The starting design was a 94-residue helical minibinder aimed at an immunity protein 35 domain-containing protein from Amycolatopsis sp. CA-230715. It lay against the target mainly through its fourth helix, with support from its second.

Target sequence: MLIEKCSRYYRDTLTDFTEGTRMTTEELDDLARAAVDNKPRMFSIYGTLRRYPEEPVIGWGMEFPDGDGTIFRFLGSSGIHTSESPERVFKLQQVIADVDFTWL

Starting binder: EKELDIEDIEKIIDEALEQTDTDDKLIYAVAAVAEIIEEYIDKLSTDELKRFFKVIYDKLISLARNYNASKQTISDAAFLYSRLVERIFRRKAQ

This is the structural model for those sequences.
């Protein structure tokens, strides 16, 4: 309900059709609780390249709840990867590296 | 003399494609090409590396179209490619 209301808020604001659009104090309190309850879960993938076993590989990501996706970034990298799941990110890294996975 | 040219790169891509029938062909092609470039990194100039990566990029785009690869597979391949390119140039600069 709160996530649906948040999505509706963005749609209605763009169309400028919402009457009484200011959220009440109670609605803002509910949104704050939803932000806590729906926070993403962090993880790390770390290990070594198979080609160069002396080189460390490490990165961090977040899994968003309810299948809303995953992001991941290597230490020092300029790029952020988006994926369907942490498992898919982990399998991708296993193509070139010997890595472990841990939830934080 | 151990020279690596564009024809060698294309052959490696084609060989990687033969190893799998899945939508992951792009990912394995990226990995295979990176492996051979790493093997020759000390014998390649920065300009040669740029040319090879240009050819690789163009080939991978063509393959993605020909195999109608999924958006997630293209994203995965692009991420892996960018990571490997960044690492190779970092090592070359040392």
């Amino acid at each position: 309900m709160l996530i649906e209301k948040c999505s509706r808020y963005y749609r209605d604001t763009l169309t400028d059709f919402t009457e009484g659009t200011r959220m009440t104090t109670e609605e803002l309190d509910d949104l704050a609780r939803a932000a806590v309850d729906n926070k993403p879960r962090m993880f790390s993938i770390y290990g070594t390249l198979r080609r160069y076993p002396e080189e460390p590989v490490i990165g961090w990501g977040m899994e968003f709840p309810d299948g809303d996706g995953t992001i991941f970034r290597f230490l020092g990298s300029s790029g952020i990867h988006t994926s369907e799941s942490p498992e898919r990110v982990f399998k991708l890294q296993q193509v070139i590296a010997d890595v472990d996975f841990t939830w934080l | 003399e151990k020279e690596l040219d564009i024809e060698d790169i294309e052959k490696i891509i084609d060989e990687a494609l033969e190893q799998t029938d899945t939508d992951d062909k792009l990912i394995y092609a990226v990995a295979a090409v990176a492996e051979i470039i790493e093997e020759y990194i000390d014998k390649l100039s920065t300009d040669e590396l740029k040319r090879f990566f240009k050819v690789i990029y163009d080939k991978l785009i063509s393959l993605a179209r020909n195999y109608n690869a999924s958006k997630q597979t293209i994203s995965d391949a692009a991420f892996l490619y960018s990571r490997l390119v960044e690492r190779i140039f970092r090592r070359k600069a040392q």

In the middle of the interface, the binder's Phe79 rested on the target's Phe72, Phe74 and His81, while its Ile27, Leu80 and Leu84 covered a greasy helical patch formed by Leu92, Val95 and Ile96. Polar contacts lay on either side, around the target's Arg88 and along its loop carrying Arg51, Tyr52 and Glu55.

All structures and outcomes here were computed, with effects judged by comparing predicted interfaces rather than by experiment. Each mutant was built on and compared with the best design so far, called the template. Replacements always refer to the binder.

The first mutant was E38A/E39K/T73V. Glu38 had hydrogen-bonded to the target's Tyr52, while Glu39 and Thr73 only grazed its Arg51 and Arg88. The calculation strongly disfavored the combination. No reliable binding mode emerged, though a new lysine near Arg51 may have been electrostatically unwelcome.

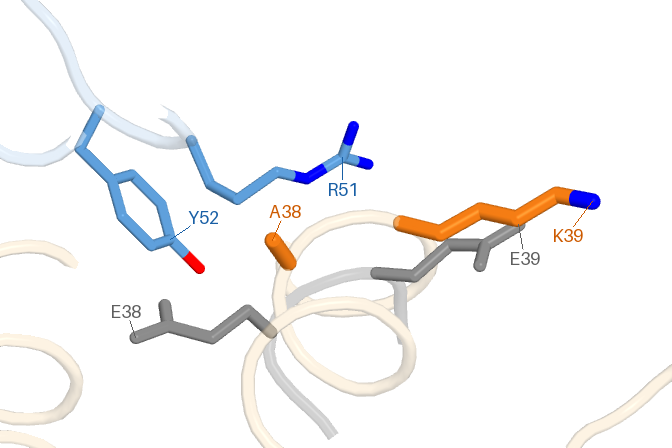
E38A and E39K near the target's Arg51 and Tyr52, with old side chains in gray, new ones in orange and target residues in blue. Only one of the repeated predictions is pictured each time, with dashes for its possible hydrogen bonds; a bond that most other predictions lack is treated as absent in the text.

E35V/E38T/R91Q replaced Glu35 and Arg91, which formed salt bridges with the target's Arg51 and Glu55, along with Glu38 beside its Tyr52. This was predicted to destabilize the complex severely. The binder found no convincing placement, perhaps because several polar links to one loop went at once.

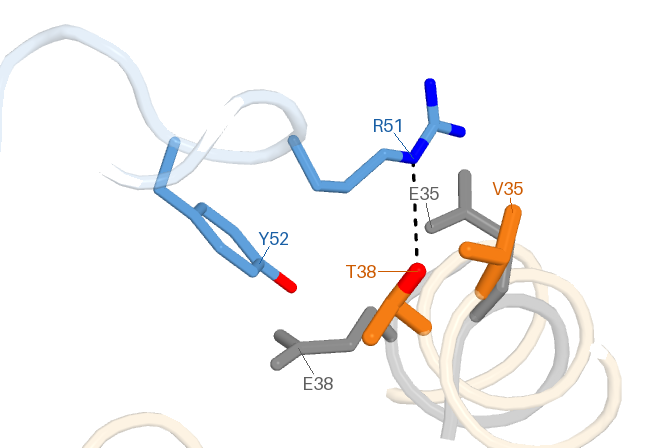
E38T and E35V beside the target's Arg51 and Tyr52.

In I27M/F79D/R87Q/R91Q, Ile27 had touched the target's Leu92 and Val95, Phe79 its aromatic cluster, Arg87 its Leu49, and Arg91 its Tyr52 and Glu55. The set was expected to hurt badly, and gave no dependable structure. Aspartate at 79 is a natural suspect, since burying a charge among aromatic rings is costly.

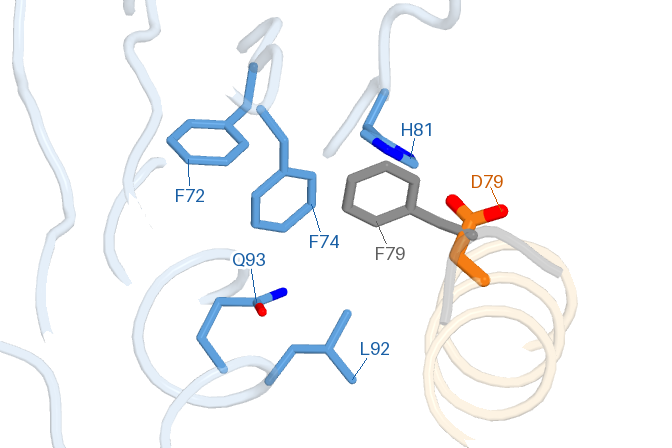
F79D with the target's Phe72, Phe74, His81, Leu92 and Gln93.

E38Y/D76N/R87W changed the residues touching the target's Tyr52 and Leu49, plus Asp76, which hydrogen-bonded to its His81 and paired with its Arg88. The prediction was much worse, with the docking uncertain. Asparagine cannot form a salt bridge, but the two bulky rings could also have been responsible.

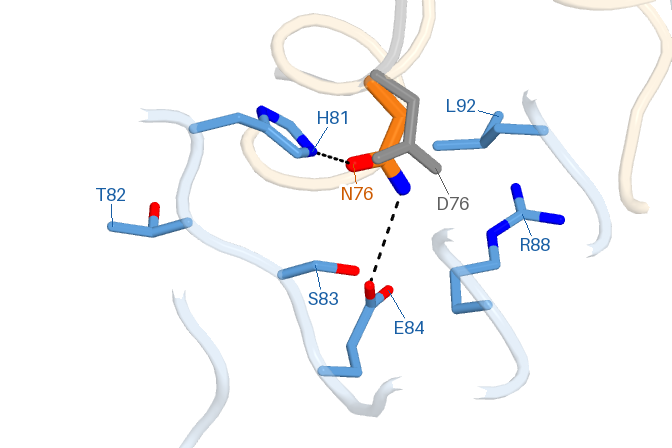
D76N among the target's His81, Glu84, Arg88 and Leu92.

E38A/R91K altered two neighbors of the target's Tyr52, one of them also paired with its Glu55. The calculation came down heavily against the pair. With no trustworthy complex to inspect, the size of the loss went unexplained.

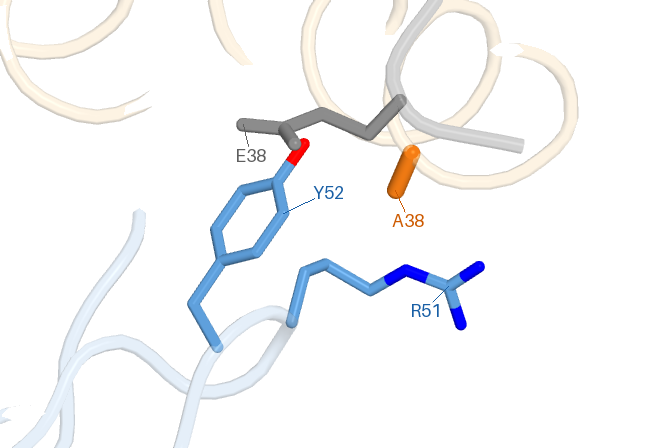
E38A next to the target's Arg51 and Tyr52.

Next came T73V/S75A/R90A/R91E. Thr73 and Ser75 merely brushed the target and Arg90 had no lasting contact, whereas Arg91 paired with the target's Glu55. A large destabilization was predicted. The binder's position was unresolved, but reversing the charge at 91 plausibly turned attraction into repulsion.

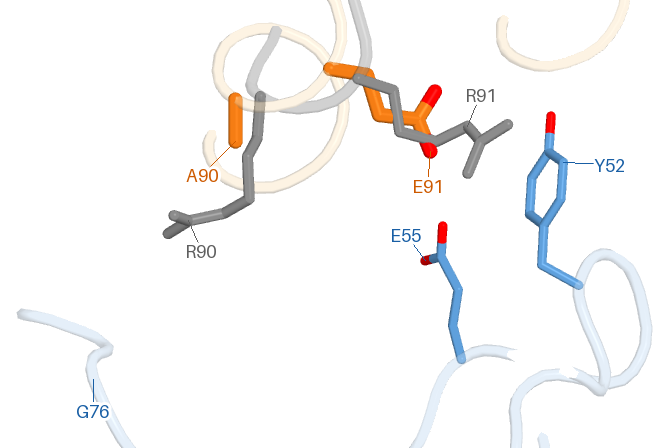
R91E and R90A near the target's Tyr52 and Glu55.

Q72F/L80I/E86A replaced Gln72, which lay against the target's Ser83, Glu84 and Arg88, Leu80 on its Leu92 and Ile96, and the peripheral Glu86. This mutant was sharply disfavored and could not be docked with confidence. A phenyl ring may have suited the polar surroundings of position 72 poorly.

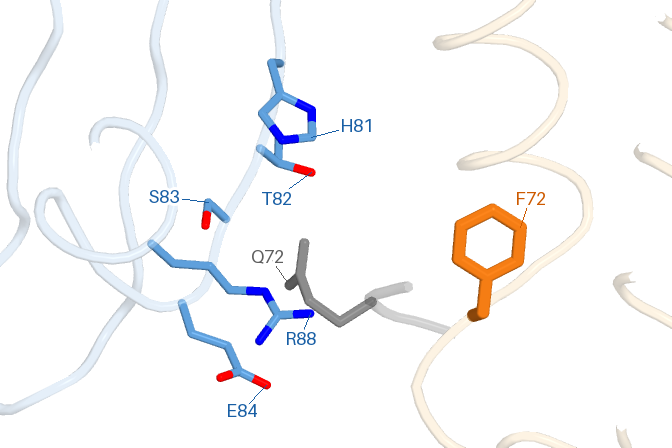
Q72F, laid onto the earlier design's pose, by the target's Ser83, Glu84 and Arg88.

T73V/R83Q/R87Q/R91K changed Thr73, at the fringe of the target's Arg88, and three arginines resting on its Phe74, Leu49 and Tyr52, respectively. Together they were predicted to stabilize the complex, and the mutant became the template. Gln83 kept the target's Phe74, reached its Ile96 and hydrogen-bonded to its Gln93. Gln87 added contact with Tyr52, while Lys91 stayed on that ring without the Glu55 salt bridge. Neutral amides probably suited this largely nonpolar surface better than arginines, though no replacement was tested alone.

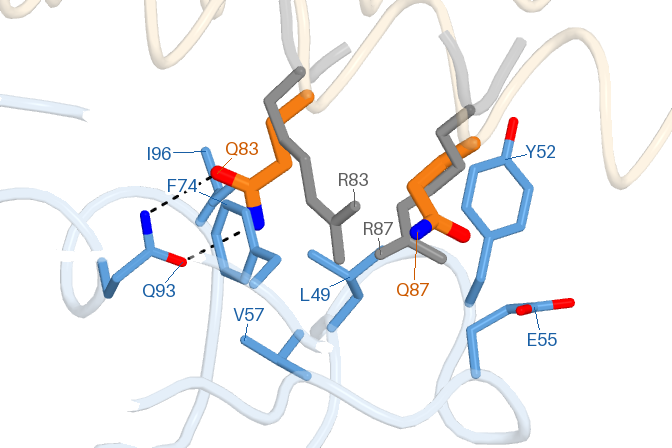
R83Q and R87Q with the target's Leu49, Tyr52, Phe74, Gln93 and Ile96.

L80F/Q83Y put rings in place of Leu80, on the target's Leu92 and Ile96, and Gln83, the partner of its Gln93. The pair was expected to hurt greatly. No credible arrangement was found, possibly because the larger side chains crowded the center of the interface.

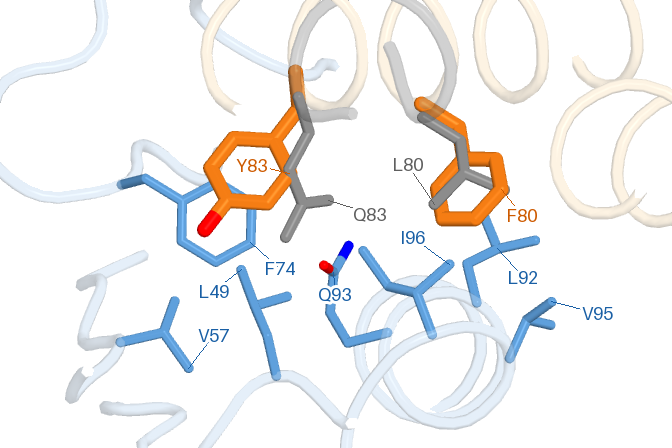
Q83Y and L80F facing the target's Phe74, Leu92, Gln93 and Ile96.

In the template, Glu38 bonded to the target's Arg51 and Tyr52, Gln72 to the backbone of its Thr82 and Glu84, and Arg90 to its Glu55, which Gln94 skimmed. E38Q/Q72A/R90I/Q94M replaced all four and was strongly disfavored. The resulting structure was unreliable, but alanine and isoleucine could not have kept the polar bonds at 72 and 90.

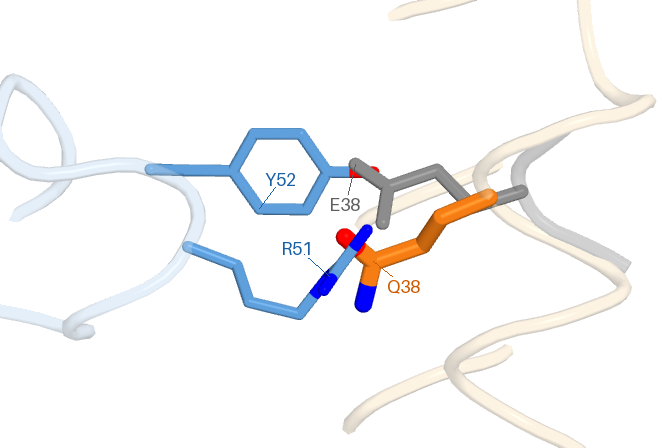
E38Q, laid onto the earlier design's pose, beside the target's Arg51 and Tyr52.

E38A/L84M/Q87A again removed Glu38, along with Leu84 on the target's Ile96 and Gln87 on its Leu49 and Tyr52. The calculation favored this mutant, and all three replacements were carried forward. Ala38 still touched Arg51, Met84 retained Ile96, Ala87 made only faint contact, and the binder's Leu80 gained the target's Val95. Smaller side chains may have let the helices settle more snugly. E38A and R91K, so costly as a pair in the starting design, now coexisted, so their effect evidently depended on the surrounding sequence.

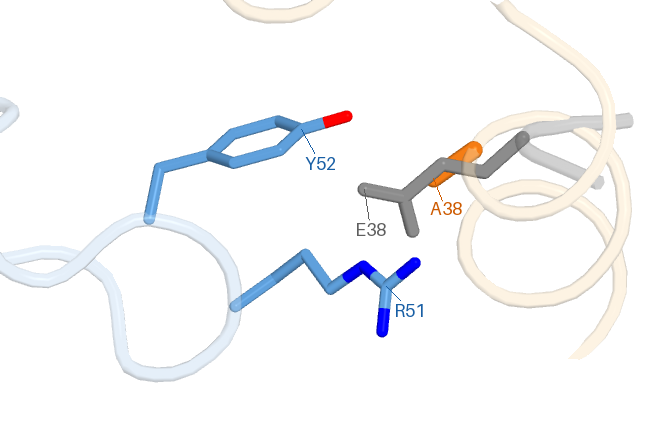
E38A with the target's Arg51 and Tyr52.

Q72K/D76N changed Gln72, bonded to the backbone of the target's Thr82, and Asp76, bonded to its His81 and Arg88. It was predicted to destabilize the complex markedly. Lys72 touched only the target's Glu84, and Asn76 hydrogen-bonded to His81 and Glu84 but lost Arg88. The binder's Asp24 picked up that arginine, apparently without making up for the original polar network.

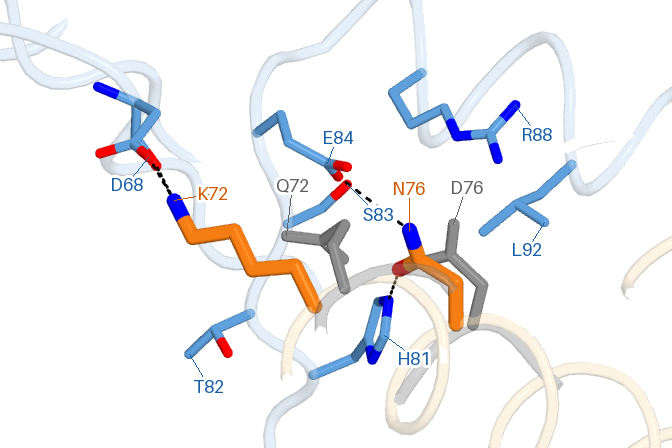
Q72K and D76N near the target's His81, Thr82, Glu84 and Arg88.

Y28W/E35I/R90M replaced Tyr28, on the target's Val95, and the salt-bridging partners of its Arg51 and Glu55. The expected harm was large. Trp28 scarcely reached Val95, and neither Ile35 nor Met90 held a contact. Greasy side chains were probably poor substitutes along this charged loop.

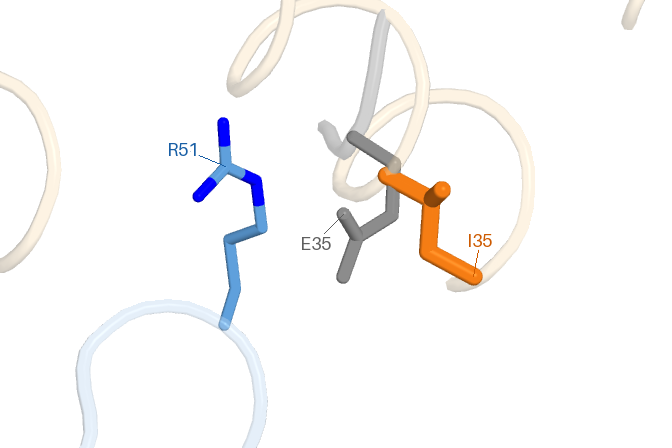
E35I opposite the target's Arg51.

F79A/M84L/I88L involved Phe79 in the target's aromatic cluster, Met84 on its Ile96 and Ile88 just within reach of its Tyr52. The calculation disfavored it by a wide margin. Leu84 kept Ile96 and Leu88 leaned on Tyr52, but Ala79 lost both of the target's phenylalanines. The binder's Asp76 also lost its bond to His81, and its Gln72 slipped off Arg88, suggesting that the ring had helped seat the whole helix.

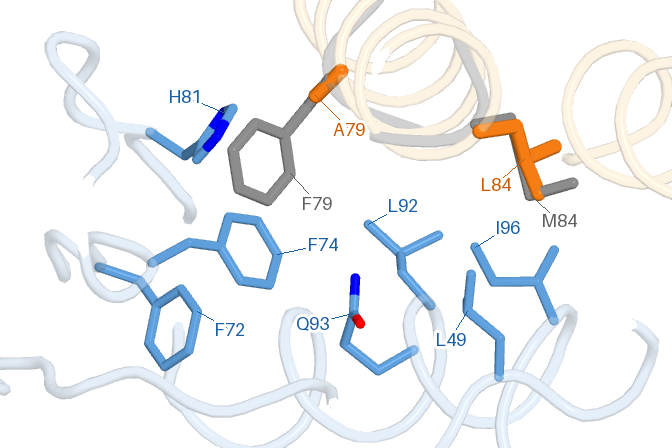
F79A and M84L with the target's Phe72, Phe74, His81 and Ile96.

Y28D/L80I changed two residues touching the target's Val95, with Leu80 also covering its Leu92 and Ile96. This was expected to help, and it became the new template. Asp28 made no persistent contact, Ile80 kept Leu92 and Ile96, and the binder's Ile88 came to rest on the target's Tyr52. The contacts do not clearly explain the gain, though a small shift in seating is possible. The result also made L80I a less likely culprit in Q72F/L80I/E86A.

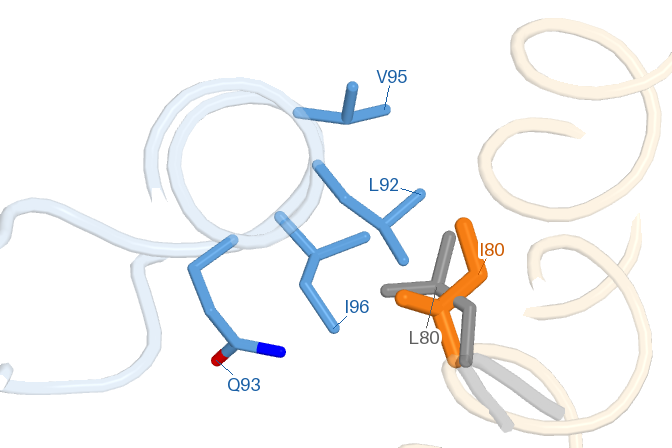
L80I against the target's Leu92, Val95 and Ile96.

E35D/S70T shortened the partner of the target's Arg51 and changed a loop serine with no regular contact. Predicted stability was essentially unchanged, so the template stayed. Asp35 lost the salt bridge, while the binder's Met84 gained contact with Arg51. That bridge therefore seemed dispensable here.

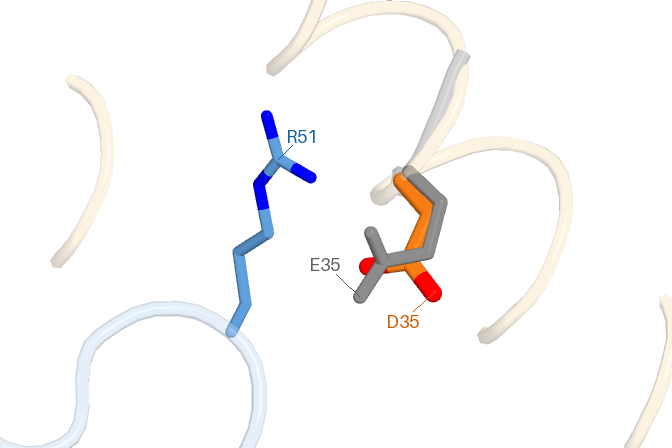
E35D near the target's Arg51.

E35D/V85F/I88V combined the same shortening with replacements of Val85, which did not engage the target, and Ile88, on its Tyr52. The calculation was indifferent, and the mutant was not kept. Asp35 and Val88 hardly reached their partners and Phe85 found none, but the binder's Lys91 gained contact with the target's Glu54, perhaps offsetting the losses.

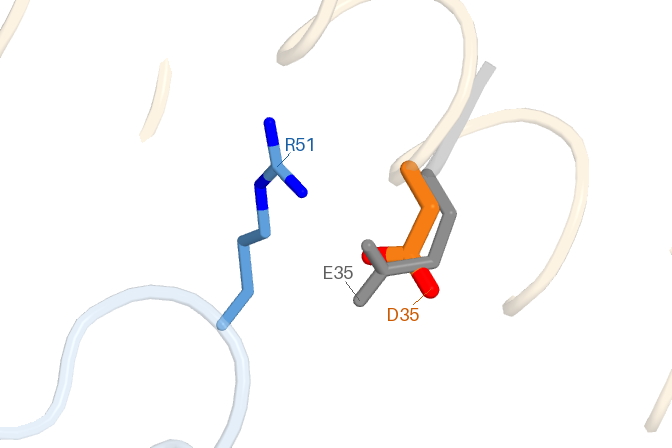
E35D and the target's Arg51.

The best design overall carried Y28D/E38A/T73V/L80I/R83Q/L84M/R87A/R91K. Its interface was modelled with confidence, and the calculation favored it far above the start.

Final binder: EKELDIEDIEKIIDEALEQTDTDDKLIDAVAAVAEIIAEYIDKLSTDELKRFFKVIYDKLISLARNYNASKQVISDAAFIYSQMVEAIFRKKAQ

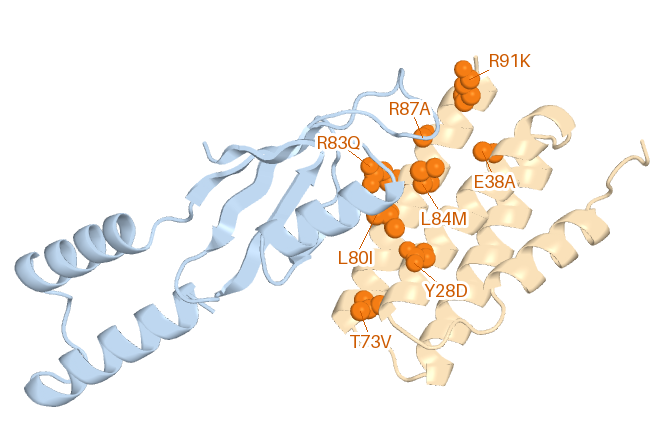
The whole final complex, with the target in pale blue, the binder in pale orange and side chains that differ from the start as orange spheres.

For this target, the predictions favor a nonpolar center with well-matched polar edges, bearing in mind that every replacement was tested in company. The center wants phenylalanine at binder position 79 against the target's Phe72, Phe74 and His81, and aliphatic side chains at 27, 80 and 84 over its Leu92, Val95 and Ile96. Glutamine at 83 both packs there and hydrogen-bonds to the target's Gln93. On one edge, the binder's Gln72 and Asp76 engage the target's Thr82 backbone, His81 and Arg88, and every mutant altering either was strongly disfavored.

On the other edge, the predictions favor an acid at 35 facing the target's Arg51, and the binder's Arg90 and Lys91 pairing with its Glu55 and Glu54. Alanines at 38 and 87 fit once the other replacements were present, with the binder's Ile88 resting on the target's Tyr52. The changes to avoid are a small or charged residue at 79, bulky rings at 80 and 83 together, greasy residues at 35 and 90, and an acid at 91.